# Fitting a minibinder to a mixed surface on a STAS domain

This site sets an aromatic ring and aliphatic side chains among serines and charged groups of both signs. A binder has to cover the nonpolar surface without stranding polar groups away from water or a partner. The target is a STAS domain-containing protein from Gammaproteobacteria, and the design is a helical minibinder of 82 residues.

Target sequence: MSLELVEPGHFKLSGIINFETAPVIELQGRKLLESTSEDRWEISLRGVSQADSSALSVCLSWVRLAREHNKSICFSSMPVKLKALAQVCGIQGLINSVSCLAE

Starting binder: SLQEFIRKIWRHLESKHAVPVMFAAMKGLAKEYPERREEFEEAIEILRKALEEGRPLTKKERKKVRKVLRKAGFKVEDDDDQ

The predicted pose of the binder on its target:
């Protein structure tokens, strides 16, 4: 249950994210992201099986980390329920701004 | 239950990652009980600010949110009992 490197600059977040697991997930993912030399971090949420709105806090923490390191970051395959939670939390615009563009 | 869900989130509010969960819960309560909306509005604003700043609540902010939850009928622990 953590962030994993798939290819250079491409990561996959997997498992169950809730307010109990989020601190460990964020910290472990931070260490992995900081260890990479790529200028762009693309993070797939396809492997996330359950999430509450704490997952948004994890994502935003990594957005801030990327900014601190002058890296770009985007998220792909965000679950529909998590997008709905972003709207409830009033951060849909921010979440949309860090969504990976379809290519 | 709703009571146990709220108490669980409360116990984790030292973590900034629990802030958006409590925020969503508080907004839901304000919608469900519109006659008590003013009681929830202070707590909602506190949680929104912390969410936007990416930080946990301060001790003062926790006390205010606790008061709102207790006034709404939820049993949540004092900081001294943790």
């Amino acid at each position: 249950m953590s962030l994993e490197l798939v290819e250079p600059g491409h990561f996959k977040l997997s498992g169950i994210i809730n307010f109990e697991t989020a601190p460990v997930i964020e910290l472990q993912g931070r260490k992995l992201l900081e260890s990479t030399s790529e200028d762009r971090w693309e993070i797939s949420l396809r492997g996330v099986s359950q999430a509450d709105s704490s997952a948004l806090s994890v994502c935003l923490s990594w957005v801030r980390l990327a900014r601190e390191h002058n890296k770009s970051i985007c998220f792909s395959s965000m679950p529909v329920k998590l997008k709905a939670l972003a709207q409830v939390c009033g951060i849909q615009g921010l979440i949309n701004s860090v969504s990976c563009l379809a290519e | 239950s709703l009571q146990e869900f709220i108490r669980k989130i409360w116990r984790h509010l030292e973590s900034k990652h629990a802030v958006p969960v409590m925020f969503a819960a508080m907004k839901g309560l304000a919608k469900e009980y519109p006659e008590r909306r003013e009681e929830f509005e202070e707590a909602i604003e506190i949680l929104r600010k912390a969410l936007e700043e990416g930080r946990p609540l301060t001790k003062k902010e926790r006390k205010k949110v606790r008061k709102v939850l207790r006034k709404a009928g939820f049993k949540v622990e004092d900081d001294d009992d943790q």

All structures and binding effects here are computed rather than measured, and they may be mistaken. In each round a script edits the parent, meaning the best design so far, and the variant is compared with it.

## Binder helix 2 and the serine-rich face

Round 1 sets K27I against the parent, and its predicted binding is far worse. Binder Lys27 donates a hydrogen bond to the backbone of target Val88. Isoleucine is shorter and has no side-chain donor, so the loss of that bond is a plausible cause. The variant cannot be placed reliably on the target, which leaves its own contacts unknown.

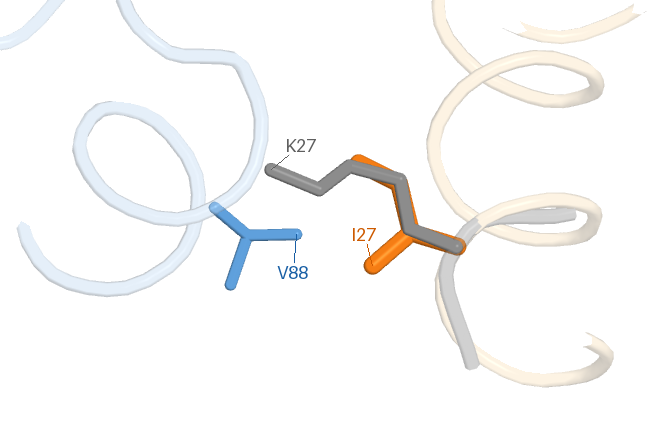
K27I overlaid on the parent's pose near target Val88, with the old side chain gray, the new one orange and target residues blue. The close-ups each come from a single predicted structure, whose polar contacts are dashed; the text follows the consensus of the predictions, so the two can differ.

In round 2, the model rates H17K a far weaker binder than the parent. Binder His17 nestles against target Ala22, Pro23, Glu26, Ser57 and Val58, and hydrogen bonds to Ser57. Lysine could in principle pair with the glutamate, but no dependable complex emerges. A flexible, charged chain is probably a poor substitute for a compact ring that both packs and hydrogen bonds.

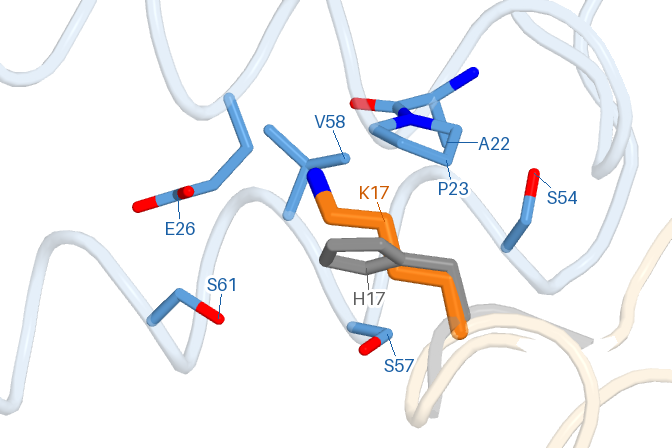
H17K overlaid on the parent's pose, among target residues including Pro23, Glu26 and Ser57.

The V21T form, in round 3, is predicted to grip the target less tightly. Binder Val21 rests against target Phe19, Ser53 and Ser54, with a backbone hydrogen bond to Ser53. Threonine keeps the branched shape but trades a methyl for a hydroxyl. Its placement is uncertain, though so close a match in shape suggests that polarity beside the aromatic ring is the cost.

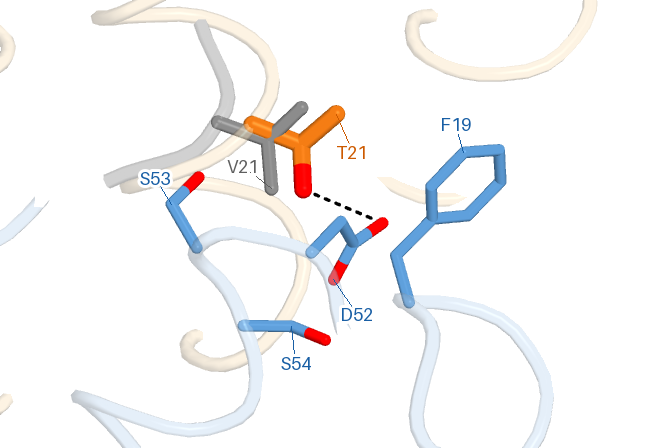
V21T beside target Phe19, Asp52, Ser53 and Ser54.

Judged against the parent, H17D in round 4 confers greatly diminished predicted binding. The model finds no trustworthy arrangement for the pair. Aspartate is likely too small to cover the surface that the binder's histidine spans, and it would bring a negative charge near target Glu26.

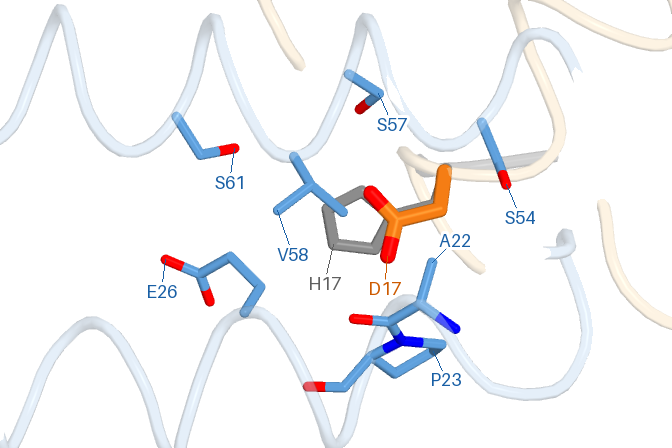
H17D superimposed on the parent's pose, with target Glu26, Ser57, Val58 and their neighbours.

Round 5 compares H17P with the parent, and its computed binding is far worse. Proline cannot reproduce the side-chain hydrogen bond to target Ser57, and it restricts the binder's backbone. Again the bound geometry is unresolved. With positive, negative and nonpolar replacements all faring badly, histidine's combination of shape and hydrogen bonding seems to be what matters.

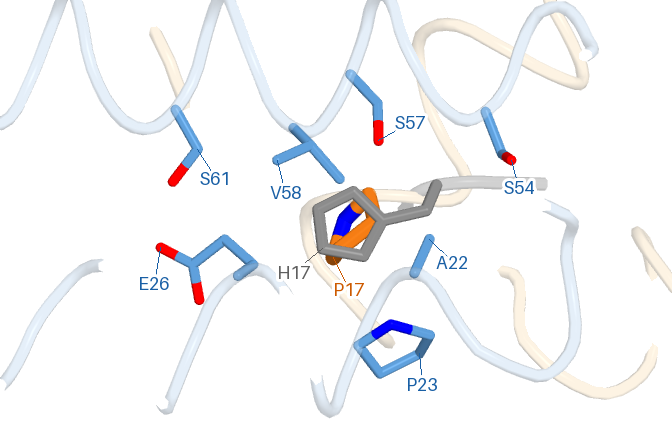
H17P facing target residues including Ala22, Pro23, Glu26 and Ser57.

By the model's reckoning, P20W in round 6 is a much weaker binder than the parent. Binder Pro20 lies against target Ser53 and Ser57 and makes a backbone hydrogen bond to Ser53. The variant has no convincing bound position. A bulky indole probably cannot fit where the two chains approach this closely.

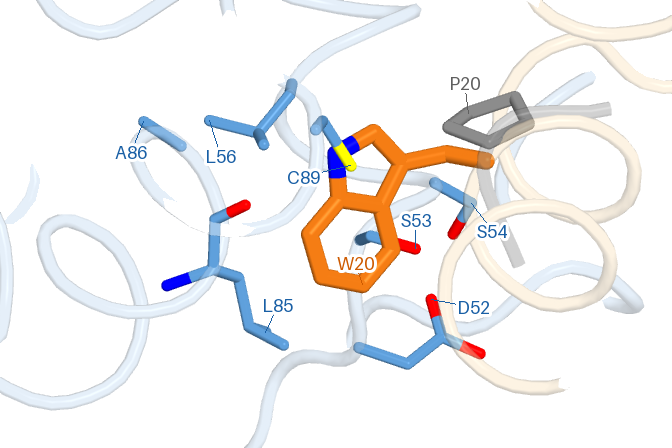
P20W overlaid on the parent's pose, near target residues including Ser53, Leu56, Leu85 and Cys89.

## Around target Phe19 and Glu20

In round 7, the K8M form is expected to hold the target far less tightly. Lys8, on binder helix 1, leans on target Phe19 and Glu20 and forms a salt bridge with the glutamate. Methionine offers a similarly long, flexible chain with no charge. Its contacts cannot be assigned with confidence, but the missing ion pair is the likely loss.

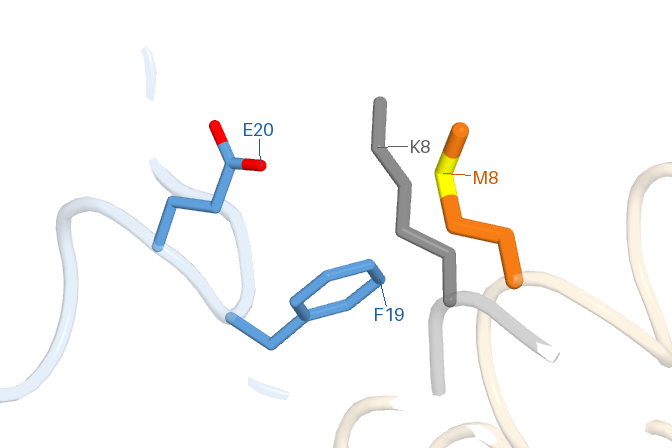
K8M next to target Phe19 and Glu20.

Relative to the parent, V21E in round 8 brings diminished binding in the model. The binder's valine meets target Phe19, whereas glutamate would put a carboxylate beside that ring and near target Asp52. No reliable structure confirms this picture. Together with the threonine result, it suggests that binder position 21 prefers a nonpolar side chain. The starting design remains the parent.

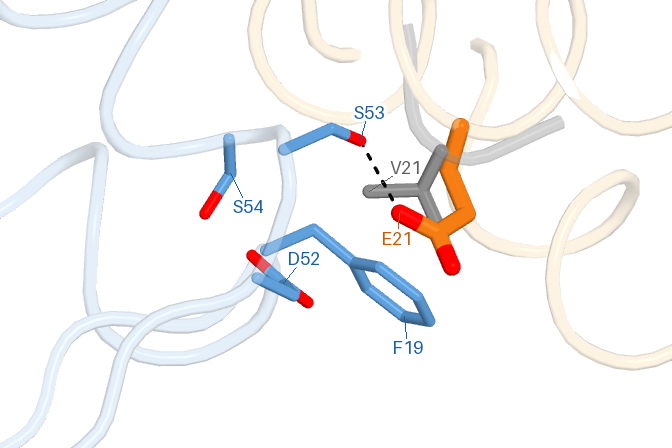
V21E with target Phe19, Asp52, Ser53 and Ser54.

## Binder helix 3 near target Arg64 and Ile91

Round 9 weighs E52L against the parent, and its predicted binding is better. Binder Glu52 makes a backbone hydrogen bond to target Arg64. Leucine keeps that bond and adds contact with target Ile91, while elsewhere binder Lys27 gains packing against target Val88. The carboxylate appears dispensable, and a nonpolar side chain probably makes better use of the nearby hydrophobic surface. E52L is carried forward.

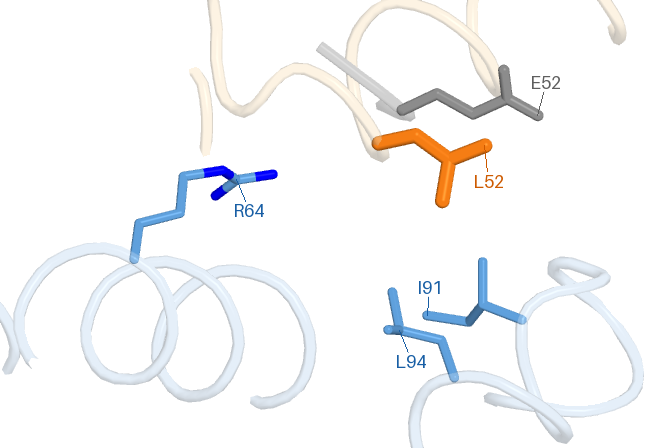
E52L beside target Arg64, Ile91 and Leu94.

## Binder helix 1 along the target loop

In round 10, the model finds K8R about as good a binder as the parent. Binder Arg8 retains the salt bridge to target Glu20 and the contact with Phe19. It gives up the packing against Glu20, and binder Leu52 loses touch with target Ile91, without evident net cost. Set beside K8M, this points to positive charge as the important feature. The parent keeps Lys8.

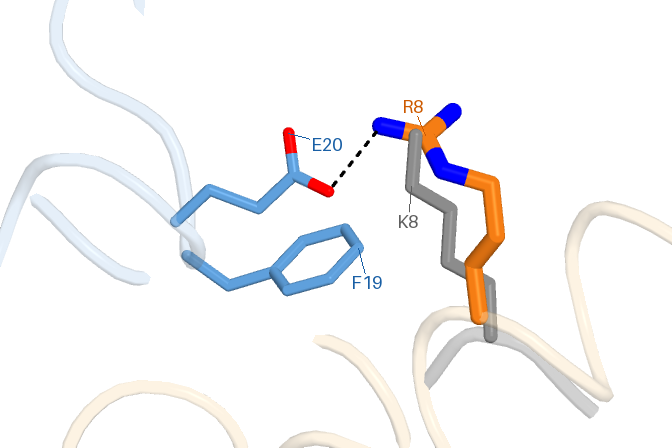
K8R alongside target Phe19 and Glu20.

The H12L form, in round 11, has a far looser predicted grip on the target. Binder His12 touches both target Phe19 and Glu20, a pairing that suits a flat ring with polar nitrogens. Leucine is branched and offers nothing to a carboxylate. That mismatch is an inference, since the model cannot settle where the variant sits.

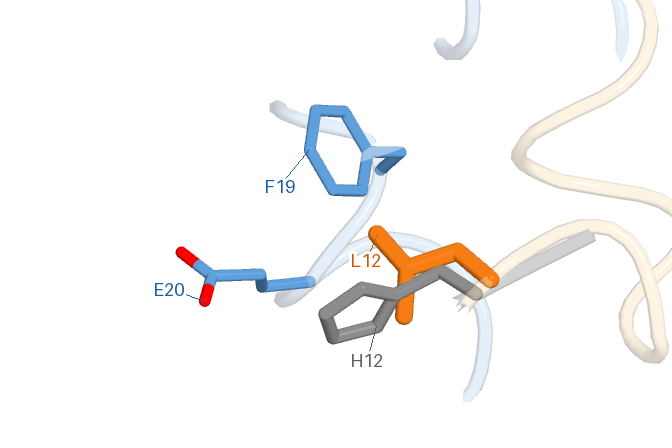
H12L superimposed on the parent's pose beside target Phe19 and Glu20.

Against the parent, H12M in round 12 confers reduced computed binding. Binder Met12 still reaches target Phe19 but no longer meets Glu20, and binder Val21 loses a contact with target Asp52. Methionine's flexibility may explain why it costs less than leucine. Neither nonpolar replacement matches histidine, which stays.

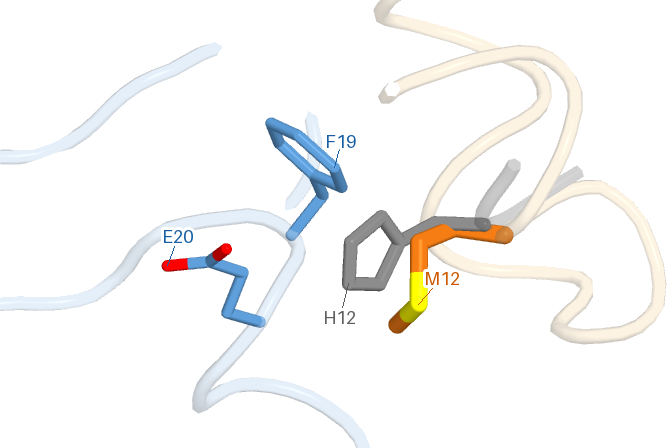
H12M near target Phe19 and Glu20.

## Binder helix 2 near target Leu85 and Cys89

Round 13 tests F23M against the parent, and its modelled binding is far better. Phenylalanine and methionine at binder position 23 both contact target Cys89. Elsewhere, binder Lys16 comes close to the like charge of target Arg30, and binder Leu52 loses its contact with target Ile91, so the contacts do not explain the gain. A slender, flexible thioether may simply fit here more easily than a rigid ring. F23M joins E52L in the parent.

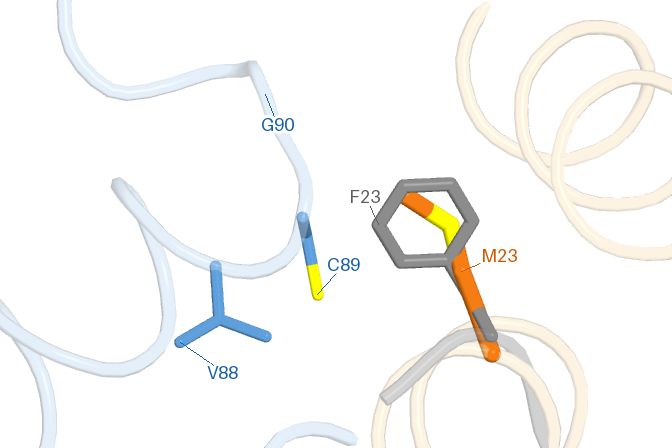
F23M beside target Val88, Cys89 and Gly90.

By the model's estimate, A24V in round 14 is a stronger binder than the parent. Binder Ala24 only grazes target Ser53 and Val88, whereas valine reaches target Leu85. The added methyl groups probably fill spare room and bury more nonpolar surface. The edit is kept, making the parent F23M/A24V/E52L.

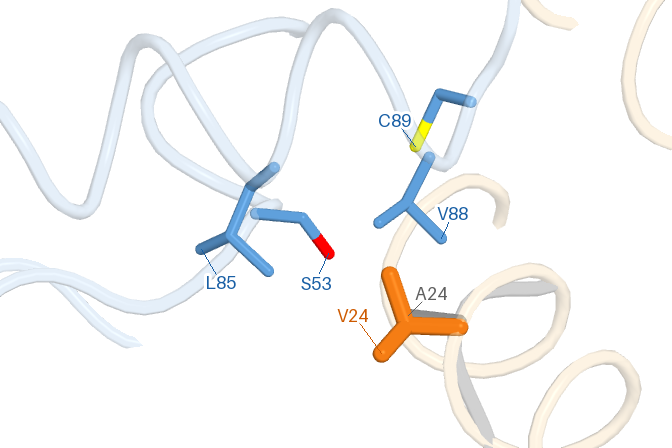
A24V among target Ser53, Leu85, Val88 and Cys89.

## Contacts with target Phe19 and Ser61

In round 15, the I9V form is predicted to grip the target about as tightly as the parent. Ile9, on binder helix 1, sits against target Phe19, and valine does the same with one carbon fewer. That carbon apparently adds little to the interface. The parent retains Ile9.

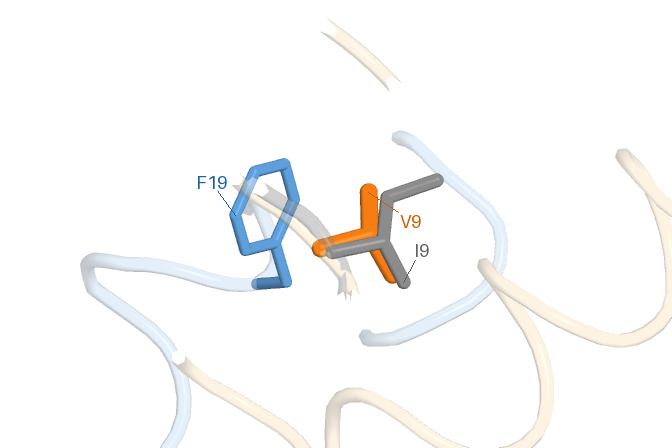
I9V next to target Phe19.

Compared with the parent, K16P in round 16 confers essentially no change in predicted binding. Lys16, early in binder helix 2, hydrogen bonds to target Ser61 but lies near the positive charge of target Arg30. Proline has neither interaction and only brushes target Ser57. The lost bond and the relieved repulsion may cancel, and proline is often tolerated near the start of a helix. The edit is not carried forward.

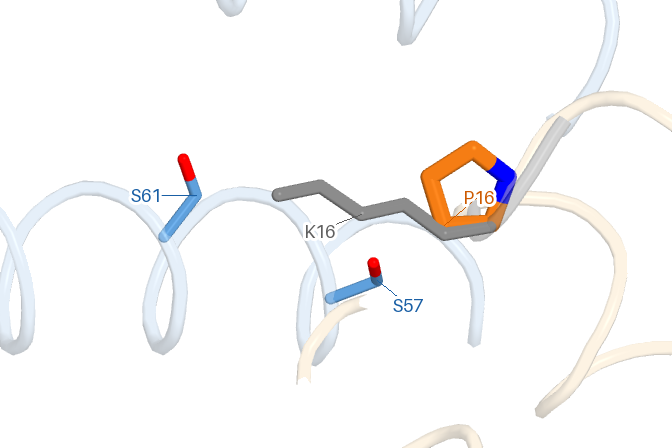
K16P with target Ser57 and Ser61.

## Binder helices 2 and 3 around target Cys89

Round 17 sets the reversion M23F against the parent, and its computed binding is worse. The restored binder Phe23 touches target Cys89, as methionine does. Meanwhile Leu51, on binder helix 3, gains contact with target Cys89 and loses it with target Leu60, which hints that the ring disturbs neighbouring packing. The preference for methionine holds with binder Val24 present, and Met23 stays.

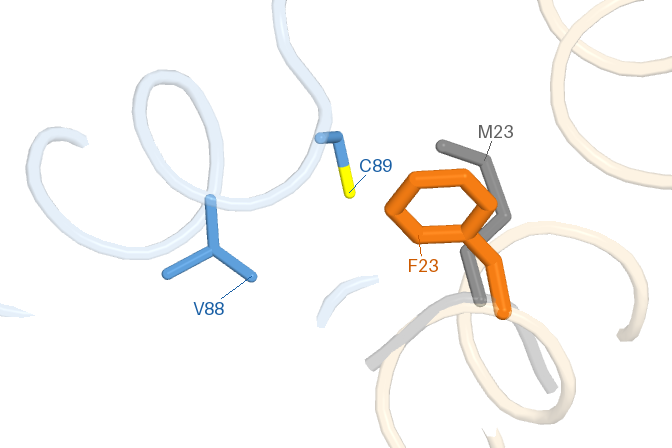
M23F beside target Val88 and Cys89.

## The interface as a whole

The best design overall is F23M/A24V/E52L. Its predicted binding is far better than that of the starting design, and its interface is modelled with confidence.

Final binder: SLQEFIRKIWRHLESKHAVPVMMVAMKGLAKEYPERREEFEEAIEILRKALLEGRPLTKKERKKVRKVLRKAGFKVEDDDDQ

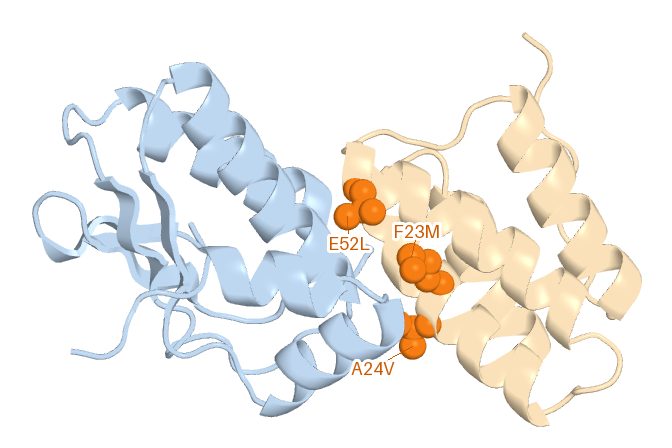
The final complex, with the target pale blue, the binder pale orange and the side chains changed by F23M/A24V/E52L as orange spheres.

At the target's Phe19 and Glu20 loop, the predictions favor a binder that answers both the ring and the charge. Binder position 8 does well with lysine or arginine for the salt bridge, and position 12 does best with histidine, which meets both target residues. Compact nonpolar side chains complete the cover of the ring: isoleucine or valine at binder position 9, and valine at 21.

Along the target's serine-rich face, the predictions favor keeping binder His17 and Pro20, one for packing combined with a hydrogen bond and the other, apparently, for its small size. Binder position 16 is more permissive, accepting either lysine or proline.

The predicted gains all lie near the target's nonpolar patch from Leu85 to Ile91. The preferred binder residues are a flexible Met23 against target Cys89, Val24 against target Leu85, and Leu52 against target Ile91, a contact present again in the final complex. Binder Lys27 is preferred over isoleucine beside target Val88. Binder Leu51 also meets target Ser57, Leu60 and Ile91, although no edit tests its contribution.

On the binder, the predictions argue against extra bulk at position 20, phenylalanine at 23, a polar side chain at 21, and lysine, aspartate or proline at 17. They also disfavor the nonpolar replacements tried at 8, 12 and 27. Added hydrophobic surface seems to help where it meets nonpolar target residues and leaves the existing hydrogen bonds and salt bridge intact.